Q: The target is a bacterial heme-binding protein: MGVVALMLSFALPGTGQANALPEIKALPLELAIKAGLATLDECSRNNYRVSVAVVDRGGNVKALLRHDGAGAHTPDSSFKKAYTSASLGRPTMELAELLVKVPRIQALRDMNDKILILGGGLPIKLDGQLVGGIGVGGAPGDQFDETCARAGLKAIGAE

The starting minibinder is: SELMKELLELARKFRQNPDPHEQFSQFFNIFVKFLEENPDEESEEFDKIIEAMLKLFRKFMNDGGDEEDFIELFEEFLEALERLLEEADDDS

Predicted structure:
Amino acid sequence: MGVVALMLSFALPGTGQANALPEIKALPLELAIKAGLATLDECSRNNYRVSVAVVDRGGNVKALLRHDGAGAHTPDSSFKKAYTSASLGRPTMELAELLVKVPRIQALRDMNDKILILGGGLPIKLDGQLVGGIGVGGAPGDQFDETCARAGLKAIGAE
Amino acid sequence: SELMKELLELARKFRQNPDPHEQFSQFFNIFVKFLEENPDEESEEFDKIIEAMLKLFRKFMNDGGDEEDFIELFEEFLEALERLLEEADDDS
């Protein structure tokens, strides 16, 4: 008992602080796939053939799923919507509505080549922390793209 | 003035939070709130504030974002914004 207590006491002050890096939550692949499949499932129930992209906080693809017969443009549009929502921390529909209300800020569309301000992108928040984004392209309206994406978030307990 | 108070409080939080993506997201939310509260504003002062905020966004999005880079850019933005607001008051 005394030897173990001494070893723990000696190791805590220097080792814990020196090796303790800030923790940053990362979106695990399993949750990305689960969200993507649930998104496709929601869209398929309404006969929407879509692509869904899930990206991490840096906008790097974790999952990209294209339903059979989804339009050729949808892998790219779903990725860019996911990237945009992850980067700006807001639904792309809200960003699109903002540009209607305040037209002078259209420059938001041009911050880089990966920004796409069309509805269907949602930030992924787990335990109040932004961990990535999800994007959907190919439904017959942006609201339907977003509805599918929200089903994906719900499936993993995300906001 | 309310905008400036919110931004100064955010600068304090940034020094406690080392995550530049969260820092950027929190700033972007204040920017959106500011725009939504002033949808019909057409003054030159408002335009200059918007341009300054967009410049900060573009720099961060294109130059990468560690904590020191964003905080430095953000502090430069606050200084420029303070000067813009002081010029507007003097001209009034």

A: All structures and binding changes here are computed predictions, not measurements.

Q: Should Phe24Ser+Met61His make the binder worse than the starting design, our incumbent?

A: Yes, it is predicted to bind worse. Binder Phe24 in helix 2 rests on target Leu88, and Met61 in helix 3 on target Met111 and Ile115. The variant has no reliable pose, perhaps because more polar side chains suit these greasy partners poorly.

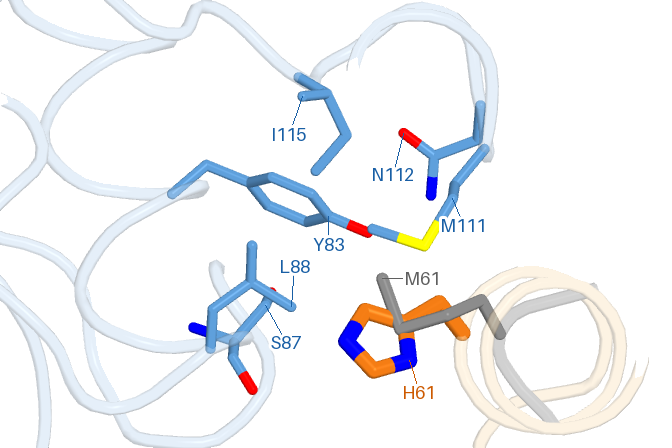
Met61His overlaid on the earlier pose near target Leu88, Met111 and Ile115, with the old side chain gray, the new one orange and target residues blue. The close-ups each come from a single predicted structure, whose polar contacts are dashed; the description keeps to bonds found in a majority of the models.

Q: Is binding lost with Phe57Tyr+Arg58Trp?

A: Yes, predicted binding declines. In helix 3, Phe57 originally grazes target Leu108 and Met111, and Arg58 grazes target Ala107. The variant's placement is uncertain, and such faint contacts do little to explain the loss.

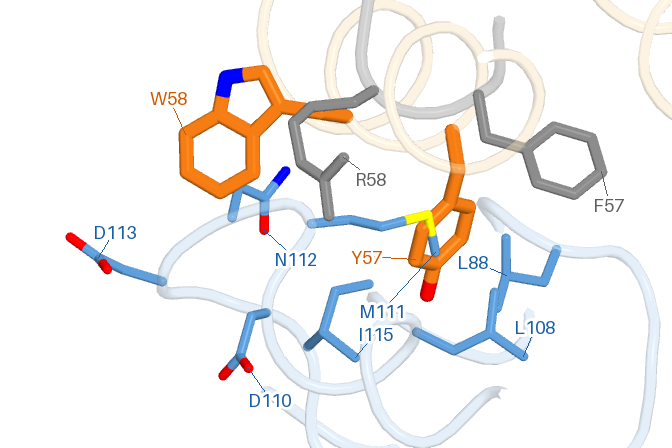
Phe57Tyr+Arg58Trp overlaid on the earlier pose near target Leu108 and Met111.

Q: What would you expect from Phe28Gly+Leu54Ile?

A: Expect much weaker binding. Phe28 in helix 2 nestles among target Leu88, Arg90, Leu95 and Leu108, while Leu54 in helix 3 also meets Leu108. No dependable pose remains. Glycine removes the ring and can loosen a helix, though isoleucine may share the blame.

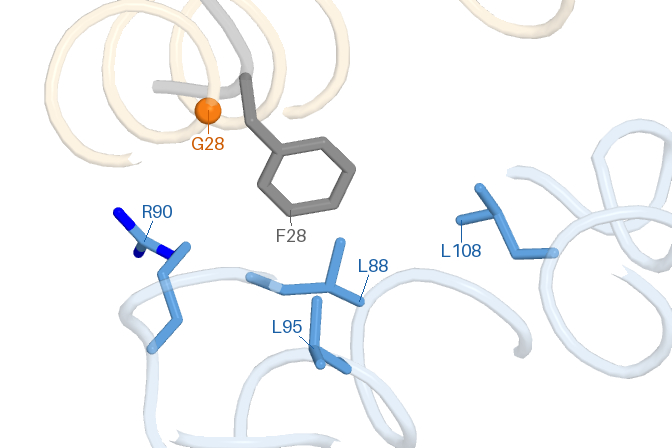
Phe28Gly beside target Leu88, Arg90, Leu95 and Leu108.

Q: How does Glu22Gln+Phe28Ile+Glu42Ile compare with the incumbent?

A: It is predicted to underperform. Glu22 in helix 2 brushes target Arg57 and Leu130, and loop residue Glu42 brushes target Arg104. The new arrangement is unclear, but removing acids near arginines could hurt, as could shrinking Phe28 in its leucine-rich patch.

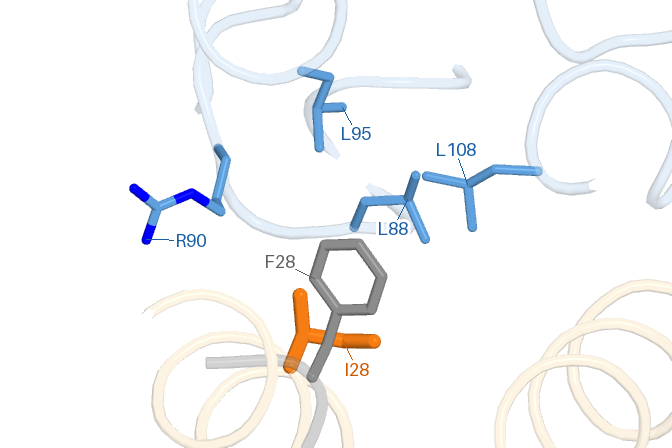
Phe28Ile beside target Leu88, Arg90, Leu95 and Leu108.

Q: Describe how Asn29Ala+Glu41Ser+Asp47His binds.

A: In the prediction, about as well as the incumbent, which stays. Ala29 in helix 2 gives up a hydrogen bond to target Arg90. Loop residue 41 still bonds to target Arg104 through its backbone, which serine also supplies. In helix 3, His47 trades a salt bridge with Arg104 for a hydrogen bond and packing, which may compensate.

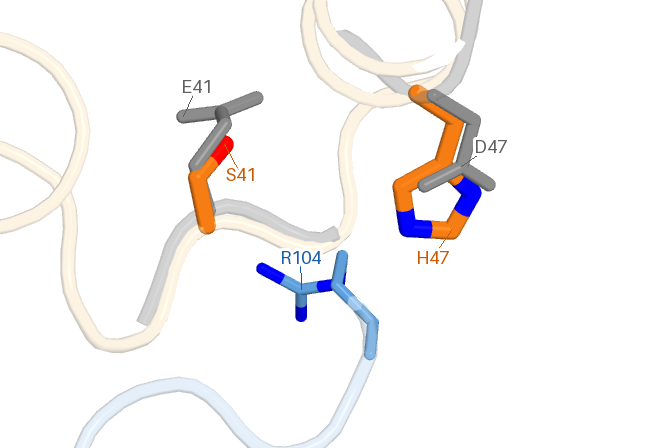
Asp47His+Glu41Ser near target Arg104, with the old binder overlaid on the new pose.

Q: Is Phe28Leu+Phe31Tyr+Leu35Phe a gain, a loss or neutral?

A: A predicted loss. Along helix 2, Phe28 covers the leucine patch, Phe31 skims target Ile105, and Leu35 lies against target Leu98, Val102 and Ile105. The variant finds no convincing pose. A lost ring, an added hydroxyl or extra bulk could each disturb this nonpolar face.

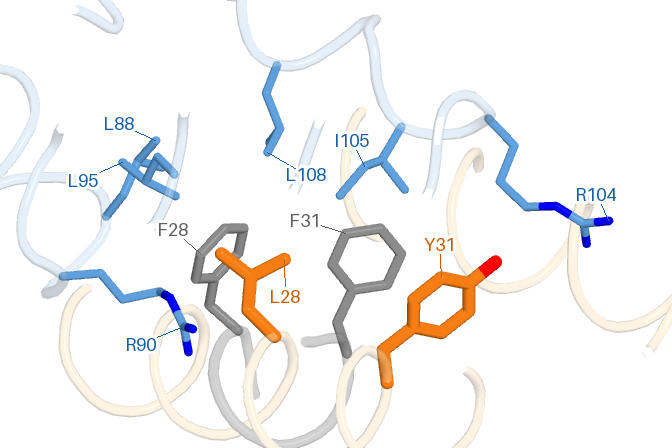
Phe28Leu+Phe31Tyr near target Leu88, Leu95, Ile105 and Leu108.

Q: Should Phe28Leu+Asn62Lys bind worse than the incumbent?

A: Yes, the prediction is worse, with no trustworthy placement. Besides losing the Phe28 ring, it replaces Asn62 in helix 3, which hydrogen-bonds to the backbone of target Met111. Every Phe28 replacement so far accompanies a decline, suggesting the ring matters, though none comes alone.

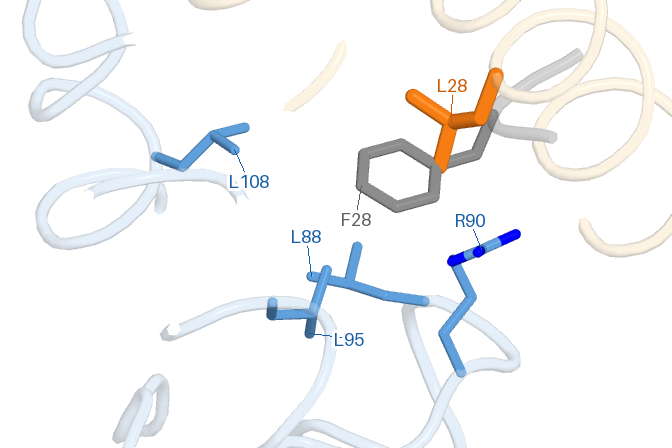
Phe28Leu overlaid on the earlier pose near target Leu88, Arg90, Leu95 and Leu108.

Q: Is binding lost with Phe24Ile+Asp47Glu+Arg58Leu?

A: Yes, modelled binding falls, and the pose is unresolved. The original residues meet target Leu88, Arg104 and, lightly, Ala107, respectively. Since position 47 tolerates histidine in an earlier design and glutamate keeps the charge, losing the Phe24 ring or the charge at 58 seems likelier to be responsible.

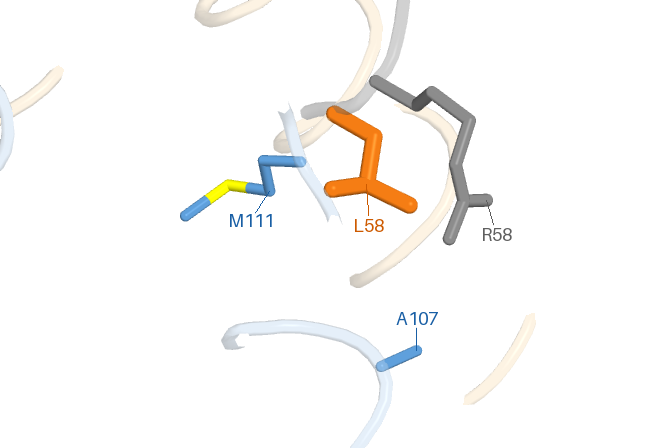
Arg58Leu near target Ala107 and Met111.

Q: What would you expect from Asp19Glu+Leu54Phe?

A: Expect weaker binding, likely. Loop residue Asp19 forms a salt bridge with target Arg57, and Leu54 sits against target Leu108. With no firm pose for the variant, a misplaced acid and a crowding ring are both only possibilities.

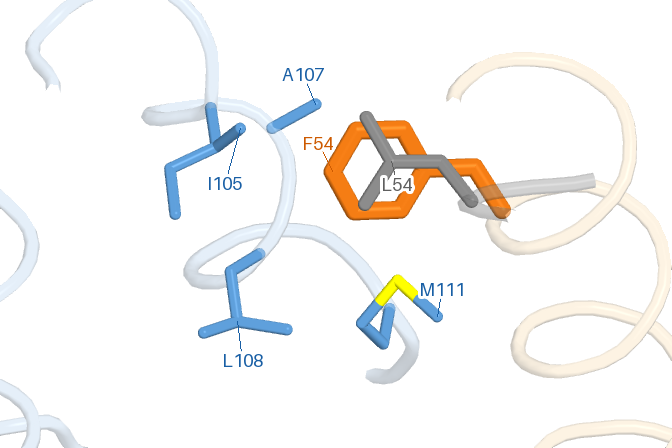
Leu54Phe near target Ile105, Ala107, Leu108 and Met111.

Q: Evaluate His21Gln+Glu42Asp+Ala88Asp.

A: It is predicted to match the incumbent, which stays. In helix 2, His21 leans on target Arg57, whereas Gln21 only grazes Arg57, Ala86 and Ser87. Residue 42 still brushes target Arg104, and binder residue 88 in helix 4 has no lasting contact either way. New packing of binder Ile50 on Arg104 and Phe57 on target Met111 may offset the looser fit.

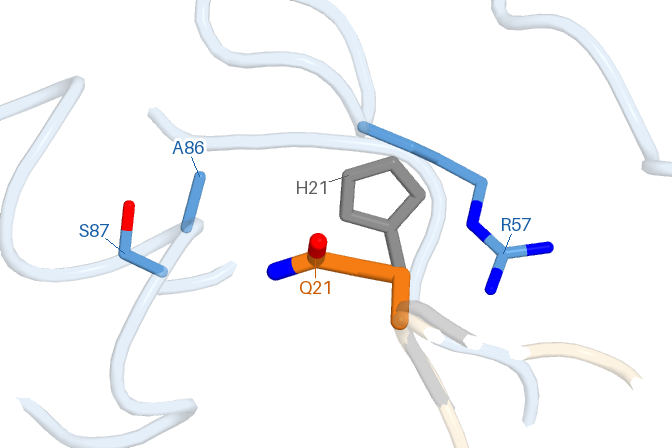
His21Gln near target Arg57, Ala86 and Ser87, with the old binder overlaid on the new pose.

Q: Describe how His21Arg+Leu35Val+Met61Leu binds.

A: It is predicted to bind far more tightly and becomes the incumbent. Arg21 still lies against target Arg57. Val35 keeps target Leu98 and Ile105 but drops Val102, and Leu61 keeps target Met111 but drops Ile115. Meanwhile binder Phe31, Glu36 and Phe57 settle onto Ile105, Leu98 and Met111, respectively. Compact nonpolar side chains may let the helices seat better, but no replacement earns the credit individually.

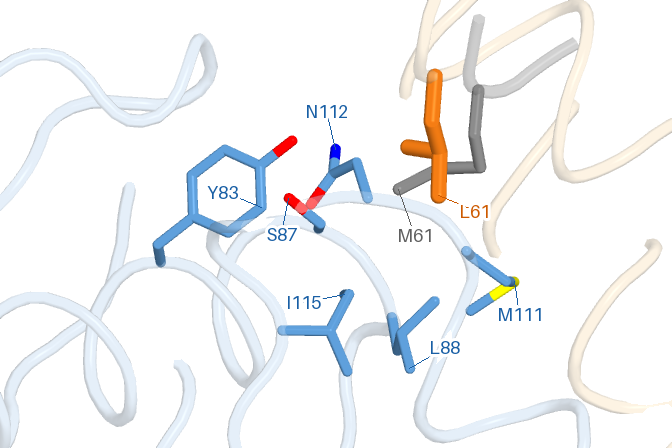
Met61Leu near target Leu88, Met111 and Ile115.

Q: Is Ser25Val+Phe46Tyr+Arg58Lys a gain, a loss or neutral?

A: A predicted gain, so these replacements carry forward too. Ser25 in helix 2 has no stable partner, while Val25 reaches target Gly89. In helix 3, residue 46 stays against target Arg104, and Lys58 keeps the Met111 packing that Arg58 now has. Valine covering a spot left open by glycine is a plausible contributor.

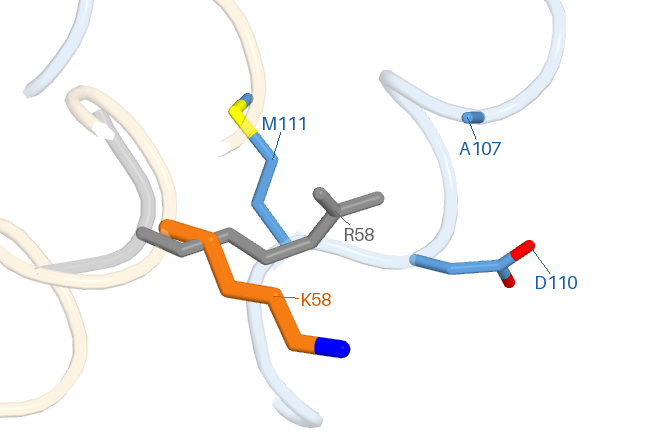
Arg58Lys near target Ala107, Asp110 and Met111.

Q: Should Glu22Asp+Asp66Gly bind worse than the incumbent?

A: No, it is predicted to bind better and takes over. Where Glu22 only skims target Arg57, Asp22 forms a salt bridge. Binder Arg21 gains a backbone hydrogen bond to Arg57, and binder Phe57 reaches target Leu108. The shorter acid may ease repulsion between the two arginines, now close together. Loop residue 66 makes no steady contact before or after, though it could act indirectly.

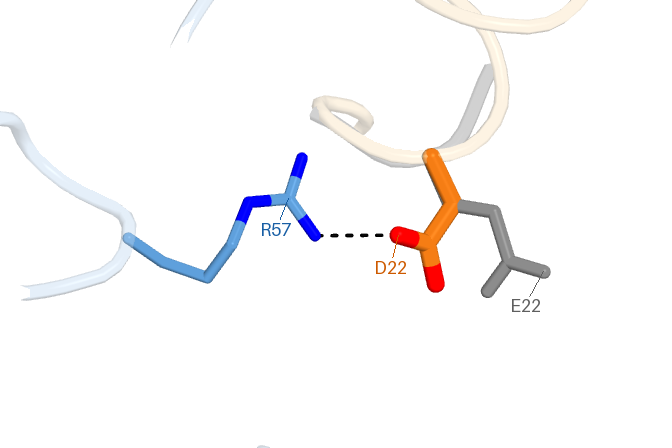
Glu22Asp beside target Arg57.

Q: Is binding lost with Glu45Asn+Glu67Ser?

A: No, predicted binding is preserved, and the incumbent stays. Neither position 45 in helix 3 nor loop position 67 engages the target before or after, which probably explains why these charges are dispensable.

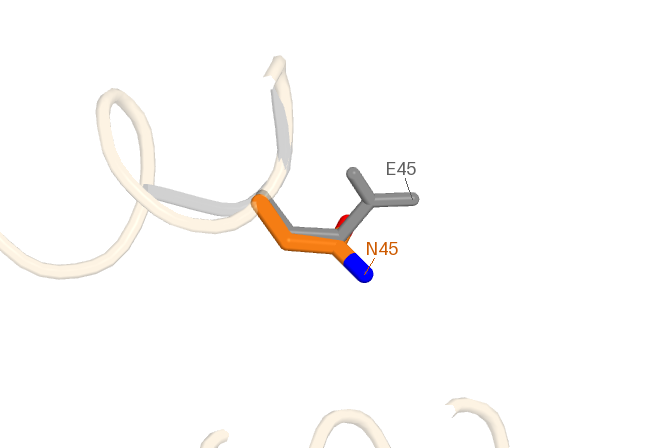
Glu45Asn, with the old binder overlaid on the new pose and no target residue close enough to draw.

Q: What would you expect from Glu44Pro+Phe70Ala+Leu84Val?

A: Expect much weaker binding. Neither old nor new residues hold any target contact, yet binder Phe57 loses its packing on target Leu108. The cause may be structural: proline can distort helix 3, and shrinking Phe70 and Leu84 in helix 4 could undermine the binder's core.

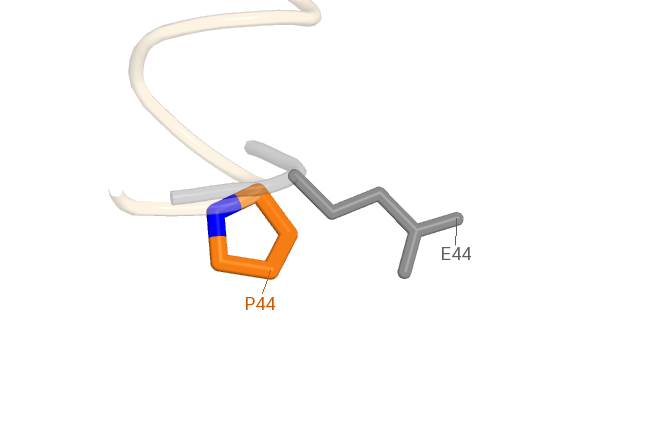
Glu44Pro, with no target residue close enough to draw.

Q: Which design is best overall?

A: The one carrying His21Arg+Glu22Asp+Ser25Val+Leu35Val+Phe46Tyr+Arg58Lys+Met61Leu+Asp66Gly, with a confidently modelled interface and far better predicted binding than the start: SELMKELLELARKFRQNPDPRDQFVQFFNIFVKFVEENPDEESEEYDKIIEAMLKLFKKFLNDGGGEEDFIELFEEFLEALERLLEEADDDS

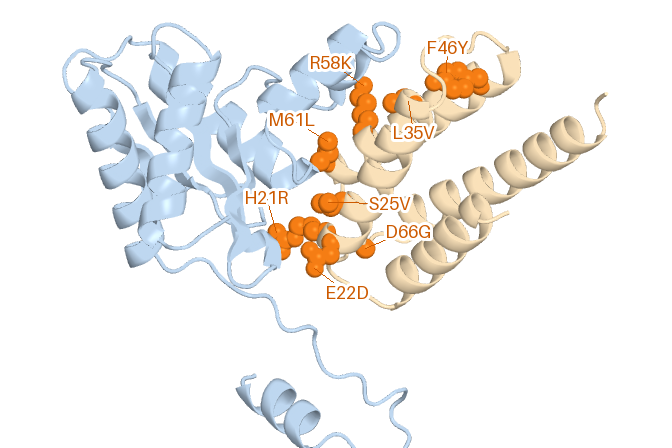
The final complex, with the target pale blue, the binder pale orange and side chains that differ from the start as orange spheres.

Q: What does this target want from a binder?

A: The predictions favor a nonpolar face on helices 2 and 3. That means phenylalanines at binder positions 24, 28, 31 and 57 and leucine at 54, covering target Leu88, Leu95, Ile105, Leu108 and Met111. Compact side chains surround them: valines at 25, 32 and 35, and leucine at 61.

At the rim, they favor partners for the target's arginines: Asp22 and Arg21 at Arg57, Asn29 at Arg90, and Tyr46, Asp47 and the backbone of residue 41 at Arg104. The contacts at 29 and 47 appear more negotiable. Binder Lys58 and Asn62 add packing and a hydrogen bond at target Met111.

Although the replacements come in groups, the predictions argue against removing the rings at 24 and 28, changing Leu54, making 61 polar or putting large hydrophobic residues at 58. They also discourage proline in helix 3 and smaller nonpolar residues in helix 4, even away from the target.